A tyrosine sits at the center of this site on cytochrome c, on a helical stretch that also offers a methionine and a valine, with glutamates and lysines around the edges. The binder is a helical minibinder of 63 residues. All structures and changes in binding here come from a computational model, and none is measured.

Target sequence: MTNRRLGALAALLSLAPLPLLAAEPSRSETWMTYCAVCHGDDGKAQTEKGKEKGARDLTNRKWQDSVDDPRLLKSITKGRDKMPAFGKKLTAEEIQALVEEVRAIGGKKGS

Starting binder: SPEEVARELTRLAEEKGVTTVRKLLELVFDYMEEDGEGWSLEDFRSLRETSKILREKILAANQ

Structure prediction before any mutation:
Amino acid sequence: MTNRRLGALAALLSLAPLPLLAAEPSRSETWMTYCAVCHGDDGKAQTEKGKEKGARDLTNRKWQDSVDDPRLLKSITKGRDKMPAFGKKLTAEEIQALVEEVRAIGGKKGS
Amino acid sequence: SPEEVARELTRLAEEKGVTTVRKLLELVFDYMEEDGEGWSLEDFRSLRETSKILREKILAANQ
């Protein structure tokens, strides 16, 4: 009858209308629209489309350390393998924000 | 046009009975890949905004 499950952790967090317990990592709308389908909300690329396209597990620390930000920017802008190019779909600022999101997914500074 | 992108994505989501965020994101990607050749930045922005709206509706319906 009542939604006890949703209310259990909300006591201190009621400063705004109860969003989905906004403690969950928030992905940009750009990420959700274009990237999550292959890379997932979490960047692990465990989605069906991601497996089909060979999407990179962005949480892999060794990979994160092996690639610099200019390379990430280039891959997003121009595409890579089966990843589409976003240079004509997003602004340069939006692409730079995606580079930052990739680093955050990989466990923060990554580089 | 941005209005056509919004209407068509919404129509496709209804036609295919999309009820999960995962299926929505797959639909959005496939629509962009199939029909997105030649779109303007505004068209892609409309795709993003409409995807957000539909995602929010799916999440609300699942409460």

That tyrosine is target Y34, met at the start by binder M32, F44 and L47. The binder's second helix also covers target V37 and reaches K49, while its third spans the surface from target K89 to E29. Both chains have an M32, so watch which one is meant.

## Trial 1: position 59

The L to F substitution at position 59 sharply reduces predicted affinity. Binder L59, in the third helix, has no consistent contact with the target, and the variant cannot be placed reliably. The larger ring might disturb the binder's own packing, but the contacts offer no explanation.

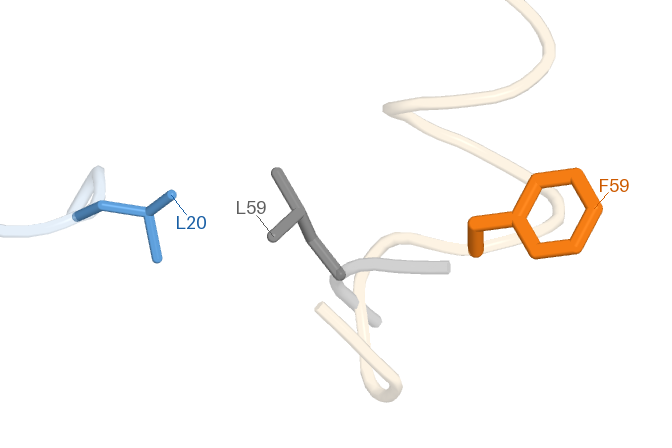
L to F at position 59, overlaid on the earlier pose near target L20, with the old side chain gray, the new one orange and the target blue. In every panel, a dashed line is a polar contact in that particular model; a bond that most other predictions lack is treated as absent in the text.

## Trial 2: positions 25 and 30

According to the prediction, the variant with L to V at position 25 and D to N at position 30 binds worse than the running best. In the second helix, V25 keeps leucine's contact with target V37 but loses target M32. N30 only grazes target K49, where D30 makes a salt bridge. Either change could be responsible.

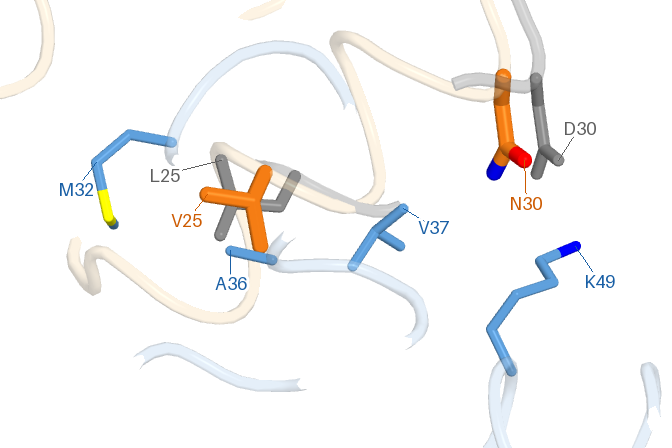
L to V at position 25 and D to N at position 30, with target M32, A36, V37 and K49.

## Trial 3: positions 22 and 44

With R to E at position 22 and F to H at position 44, predicted binding improves. Binder R22 has no regular partner, whereas E22 rests against target T47 and hydrogen-bonds to the backbone of target E48. H44 keeps the backbone hydrogen bond to target Y34 and the packing against K89, and its polar ring adds a hydrogen bond to that tyrosine. The credit cannot be divided, and both changes carry forward.

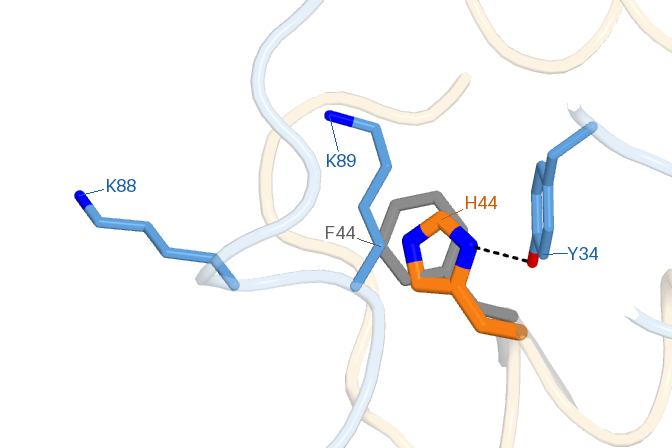
F to H at position 44, with target Y34, K88 and K89.

## Trial 4: position 55

With R to Y at position 55, the design is expected to fall far below the running best as a binder. Tyrosine still lies against target M32, but this third-helix position loses its salt bridge to target E29. The positive charge probably supplies something that packing cannot replace.

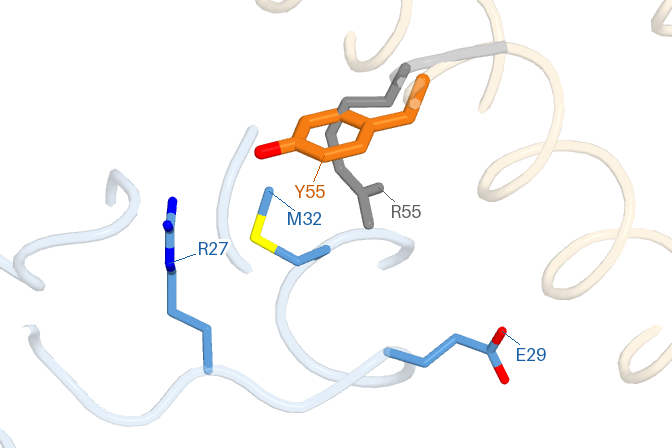
R to Y at position 55, with target R27, E29 and M32.

## Trial 5: positions 22 and 55

With E to A at position 22 and R to Q at position 55 in place, the design plausibly binds much worse, going by the model. No dependable pose emerges. Alanine cannot make a side-chain hydrogen bond to target E48, nor glutamine a salt bridge to target E29, but their separate costs are unknown.

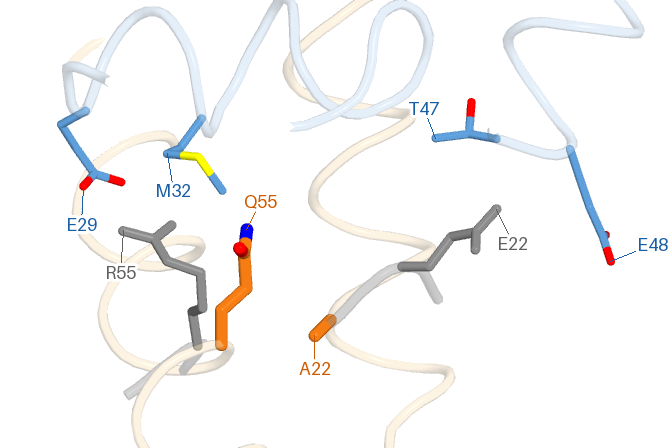
E to A at position 22 and R to Q at position 55, overlaid on the earlier pose with target E29, M32, T47 and E48.

## Trial 6: position 22

The E to D substitution at position 22 is roughly neutral for predicted affinity. The shorter acid gives up the contacts with target T47 and E48, which suggests they contribute little. The running best keeps E22.

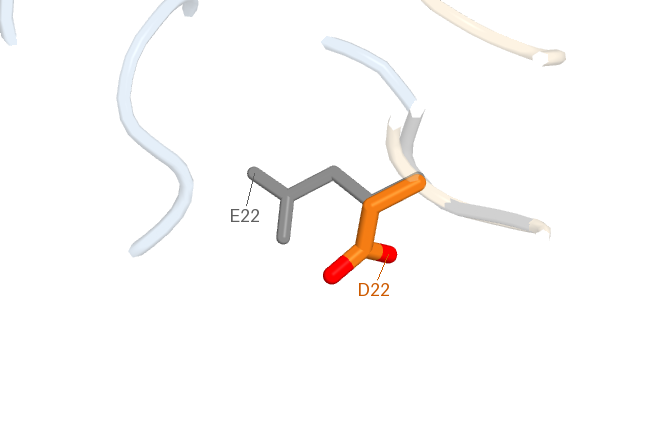
E to D at position 22, with the old binder overlaid on the new pose and no target residue near enough to draw.

## Trial 7: position 55

The variant with R to M at position 55 is predicted to bind worse than the running best. Methionine preserves the packing on target M32 but cannot form a salt bridge with target E29. Binder E49 gains a backbone hydrogen bond to that glutamate, while binder E22 and L47 lose contacts with target E48 and T33, respectively. The missing charge again looks like the common factor.

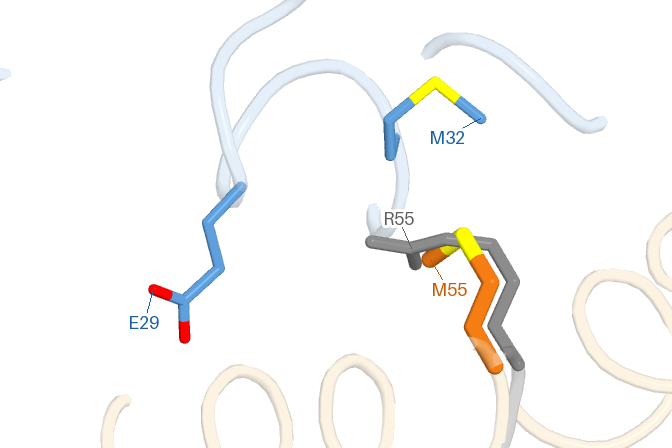
R to M at position 55, with target E29 and M32.

## Trial 8: position 41

Modelled binding with L to E at position 41 worsens. L41, in the third helix, nestles against target K89 and L90, while glutamate merely brushes target T91. Binder H44 also loses its backbone hydrogen bond to target Y34. A nearby lysine can make an acid look attractive, but its long hydrocarbon stem may be what matters here.

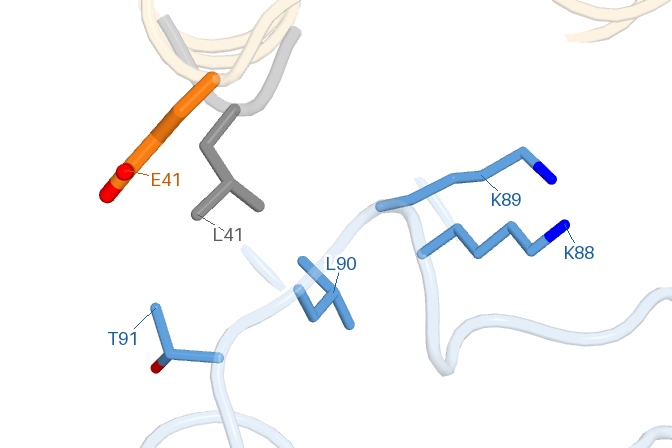
L to E at position 41, with target K88, K89, L90 and T91.

## Trial 9: position 29

With F to L at position 29, the model puts the design below the running best. F29, in the second helix, spans target V37 and P84, whereas leucine meets target K49 instead. Binder D30 loses its salt bridge to that lysine, and binder E26 comes off target V37. The broad ring may help seat this whole stretch.

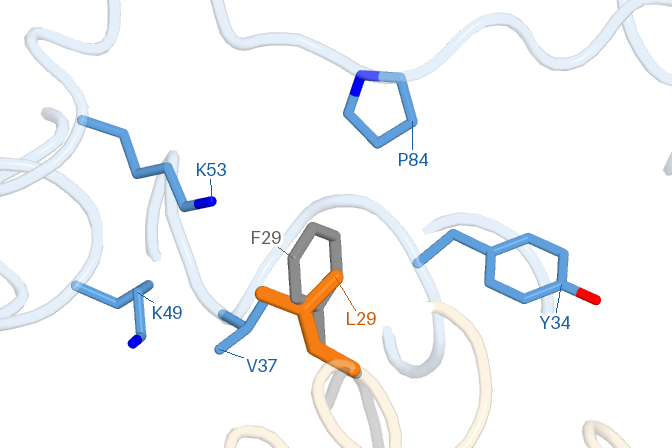
F to L at position 29, with target Y34, V37, K49, K53 and P84.

## Trial 10: position 25

The L to Q substitution at position 25 enhances predicted affinity. Leucine touches target M32, A36 and V37, and glutamine retains only V37, so the contacts do not explain the gain. A long side chain with a polar tip may suit a partly exposed spot. Q25 joins the running best.

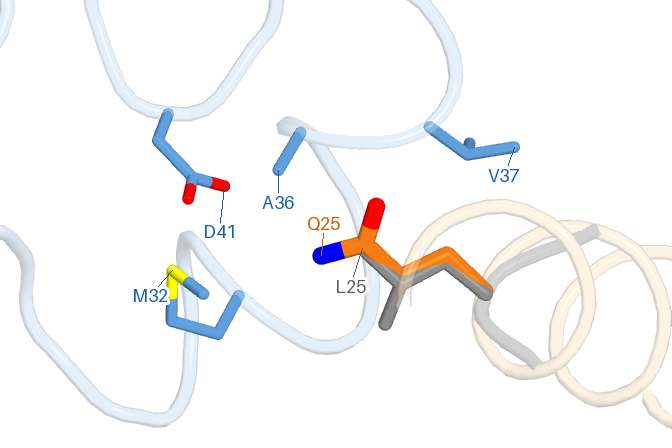
L to Q at position 25, with target M32, A36, V37 and D41.

## Trial 11: positions 22 and 26

According to the prediction, combining E to N at position 22 with E to K at position 26 gives weaker binding than the running best. N22 drops the hydrogen bond to the backbone of target E48. K26 turns a like-charge encounter with that glutamate into a salt bridge, but no longer leans on target V37. Better charge pairing does not guarantee a net gain, and neither change is isolated here.

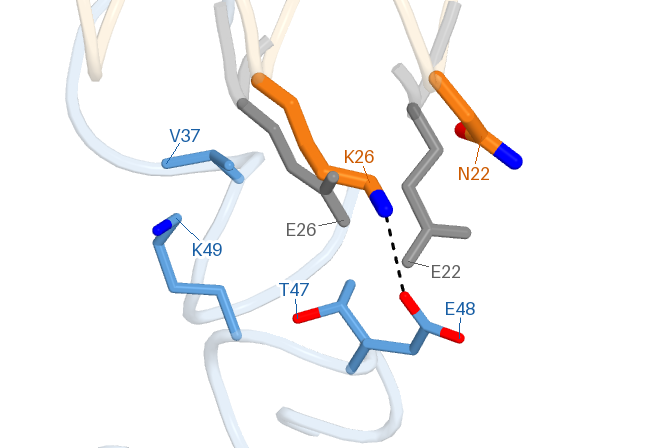
E to N at position 22 and E to K at position 26, with target V37, T47, E48 and K49.

## Trial 12: positions 26 and 41

With E to G at position 26 and L to Q at position 41, computed binding worsens. Glycine hardly reaches target V37 and generally destabilizes helices. Q41 trades packing against target K89 and L90 for a hydrogen bond to the L90 backbone. Either change could contribute.

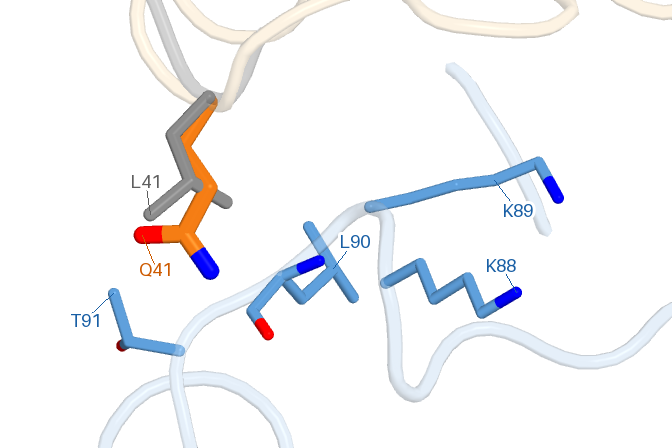
L to Q at position 41, with target K88, K89, L90 and T91.

## Trial 13: position 30

With D to N at position 30, the design is expected to bind about as well as the running best. A hydrogen bond to target K49 replaces the salt bridge and apparently suffices. This points toward V25 as the problem in trial 2, although the background now differs. D30 stays.

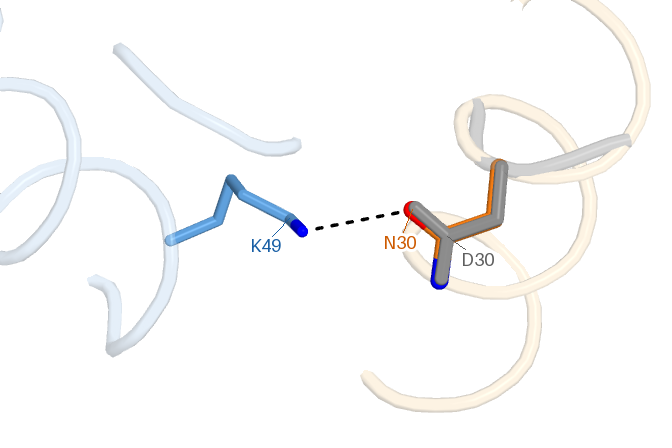
D to N at position 30, with target K49.

## Trial 14: positions 33 and 41

With E to Q at position 33 and L to F at position 41 in place, the model suggests weaker binding. Binder residue 33 only skims target P84 in either form. F41 keeps target K89 and L90 and adds K88, so lost contacts do not account for the decline.

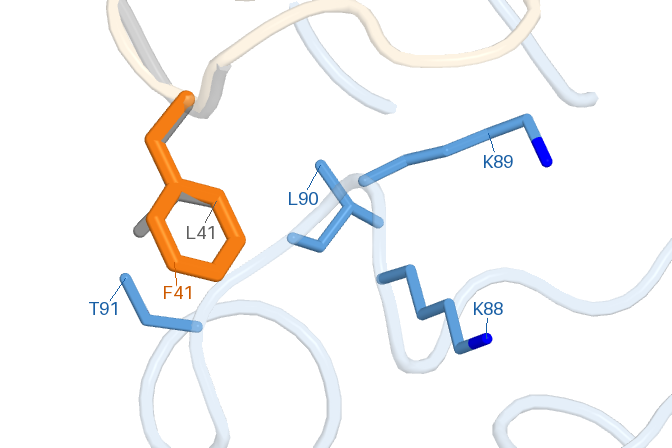
L to F at position 41, with target K88, K89, L90 and T91.

## Trial 15: position 22

The E to S substitution at position 22 leaves predicted affinity about the same. Serine lacks glutamate's hydrogen bond to the backbone of target E48 and finds no lasting replacement. As with aspartate, that bond appears dispensable. E22 is retained.

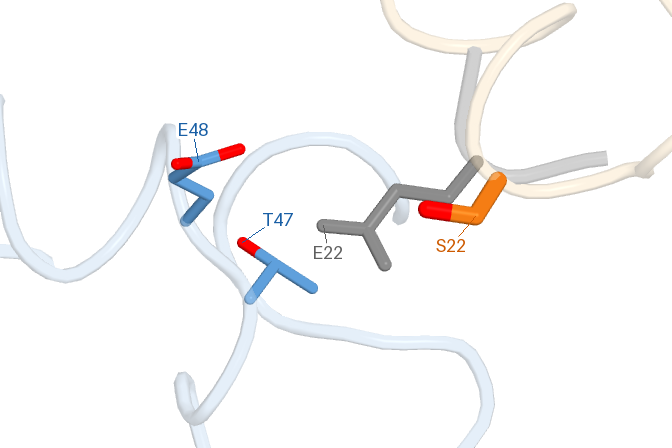
E to S at position 22, with target T47 and E48.

## Trial 16: positions 29 and 30

The variant with F to V at position 29 and D to L at position 30 is predicted to bind far worse than the running best. The ring's packing on target V37 and P84 gives way to glancing contacts with target T33, Y34 and V37. L30 loses target K49, and binder H44 loses its backbone hydrogen bond to Y34. This fits a need for bulk at position 29, though L30 may share the blame.

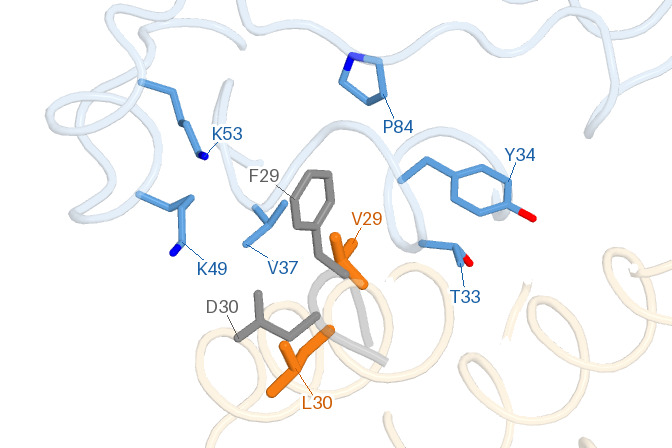
F to V at position 29 and D to L at position 30, with target T33, Y34, V37, K49, K53 and P84.

## Trial 17: position 32

Predicted binding with M to I at position 32 improves. This second-helix residue stays against target Y34 but lets go of target K89, and binder F29 leaves target P84. Those losses do not explain a gain, though a less flexible side chain may cost less to fix against the tyrosine. I32 carries forward.

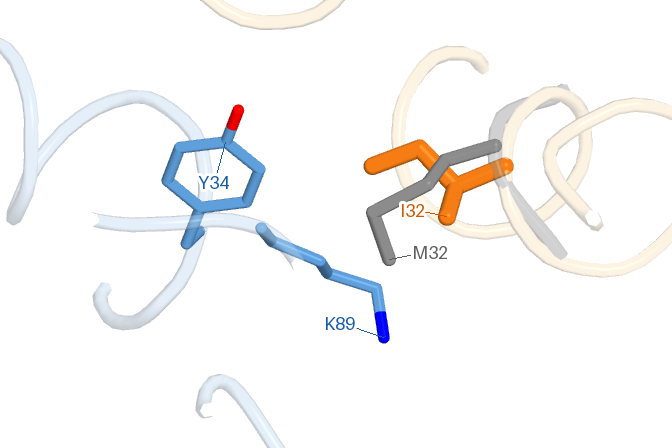
M to I at position 32, with target Y34 and K89.

## Trial 18: position 41

With L to Q at position 41, the model places the design below the running best. Glutamine again exchanges packing on target K89 and L90 for a hydrogen bond to the L90 backbone, and binder K52 loses its backbone hydrogen bond to target E29. The change is unfavorable even without the glycine of trial 12, probably because this patch prefers nonpolar contact.

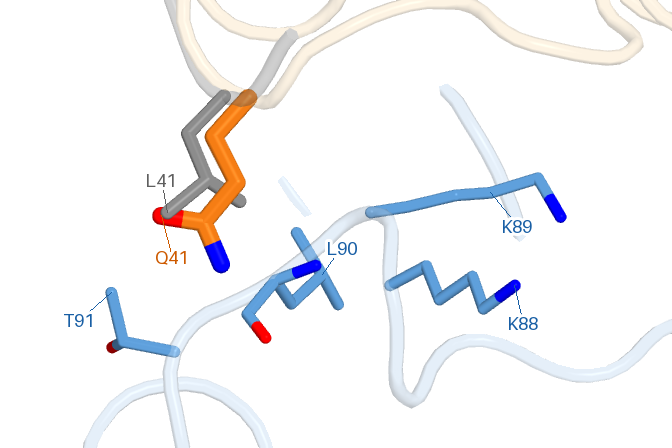
L to Q at position 41, with target K88, K89, L90 and T91.

## Trial 19: position 41

With L to F at position 41 in place, the design is expected to bind worse. The ring adds target K88 to leucine's partners, K89 and L90, so the contacts alone give no reason. Since glutamate and glutamine also fall short, the position seems to need leucine's shape as well as its hydrophobicity.

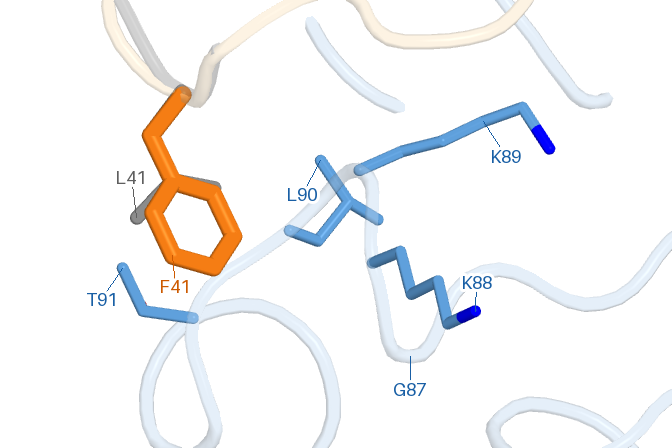
L to F at position 41, with target G87, K88, K89, L90 and T91.

## What this target wants

The best design overall carries R to E at position 22, L to Q at position 25, M to I at position 32 and F to H at position 44. It is predicted to bind far better than the starting design, with a confidently modelled interface.

Final binder: SPEEVARELTRLAEEKGVTTVEKLQELVFDYIEEDGEGWSLEDHRSLRETSKILREKILAANQ

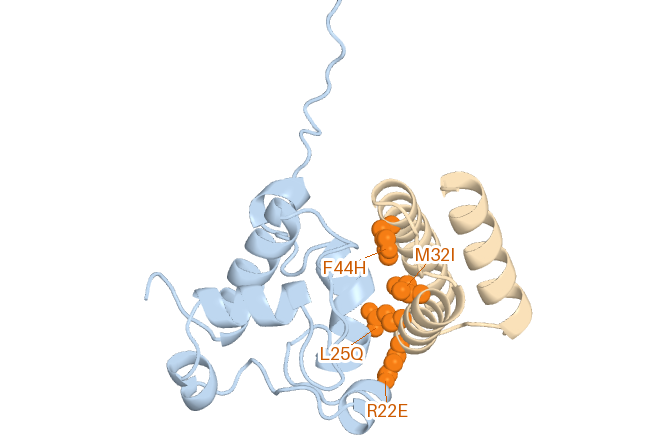
The final complex, with the target pale blue, the binder pale orange and the side chains that differ from the start as orange spheres.

The predictions favor surrounding target Y34 with binder I32, H44, L47 and R48, combining compact nonpolar packing with a ring that can hydrogen-bond. Histidine's benefit is seen only together with E22. L47 and R48 are never varied, although R48 also forms a salt bridge with target E94.

Over target V37, they favor an aromatic ring at binder position 29 and glutamine at 25. In the final model, F29 also lies against target K49 and K53, and Q25 hydrogen-bonds to the backbone of target M32. Along the third helix, they favor leucine at 41 against target K89 and L90, and a positively charged arginine at 55 opposite target E29. There is more freedom at binder position 22, which accepts aspartate or serine, and at 30, which accepts asparagine.

On the binder, the predictions argue against shrinking F29, neutralizing R55, making L41 polar or aromatic, and putting phenylalanine at 59, even though L59 has no steady partner on the target.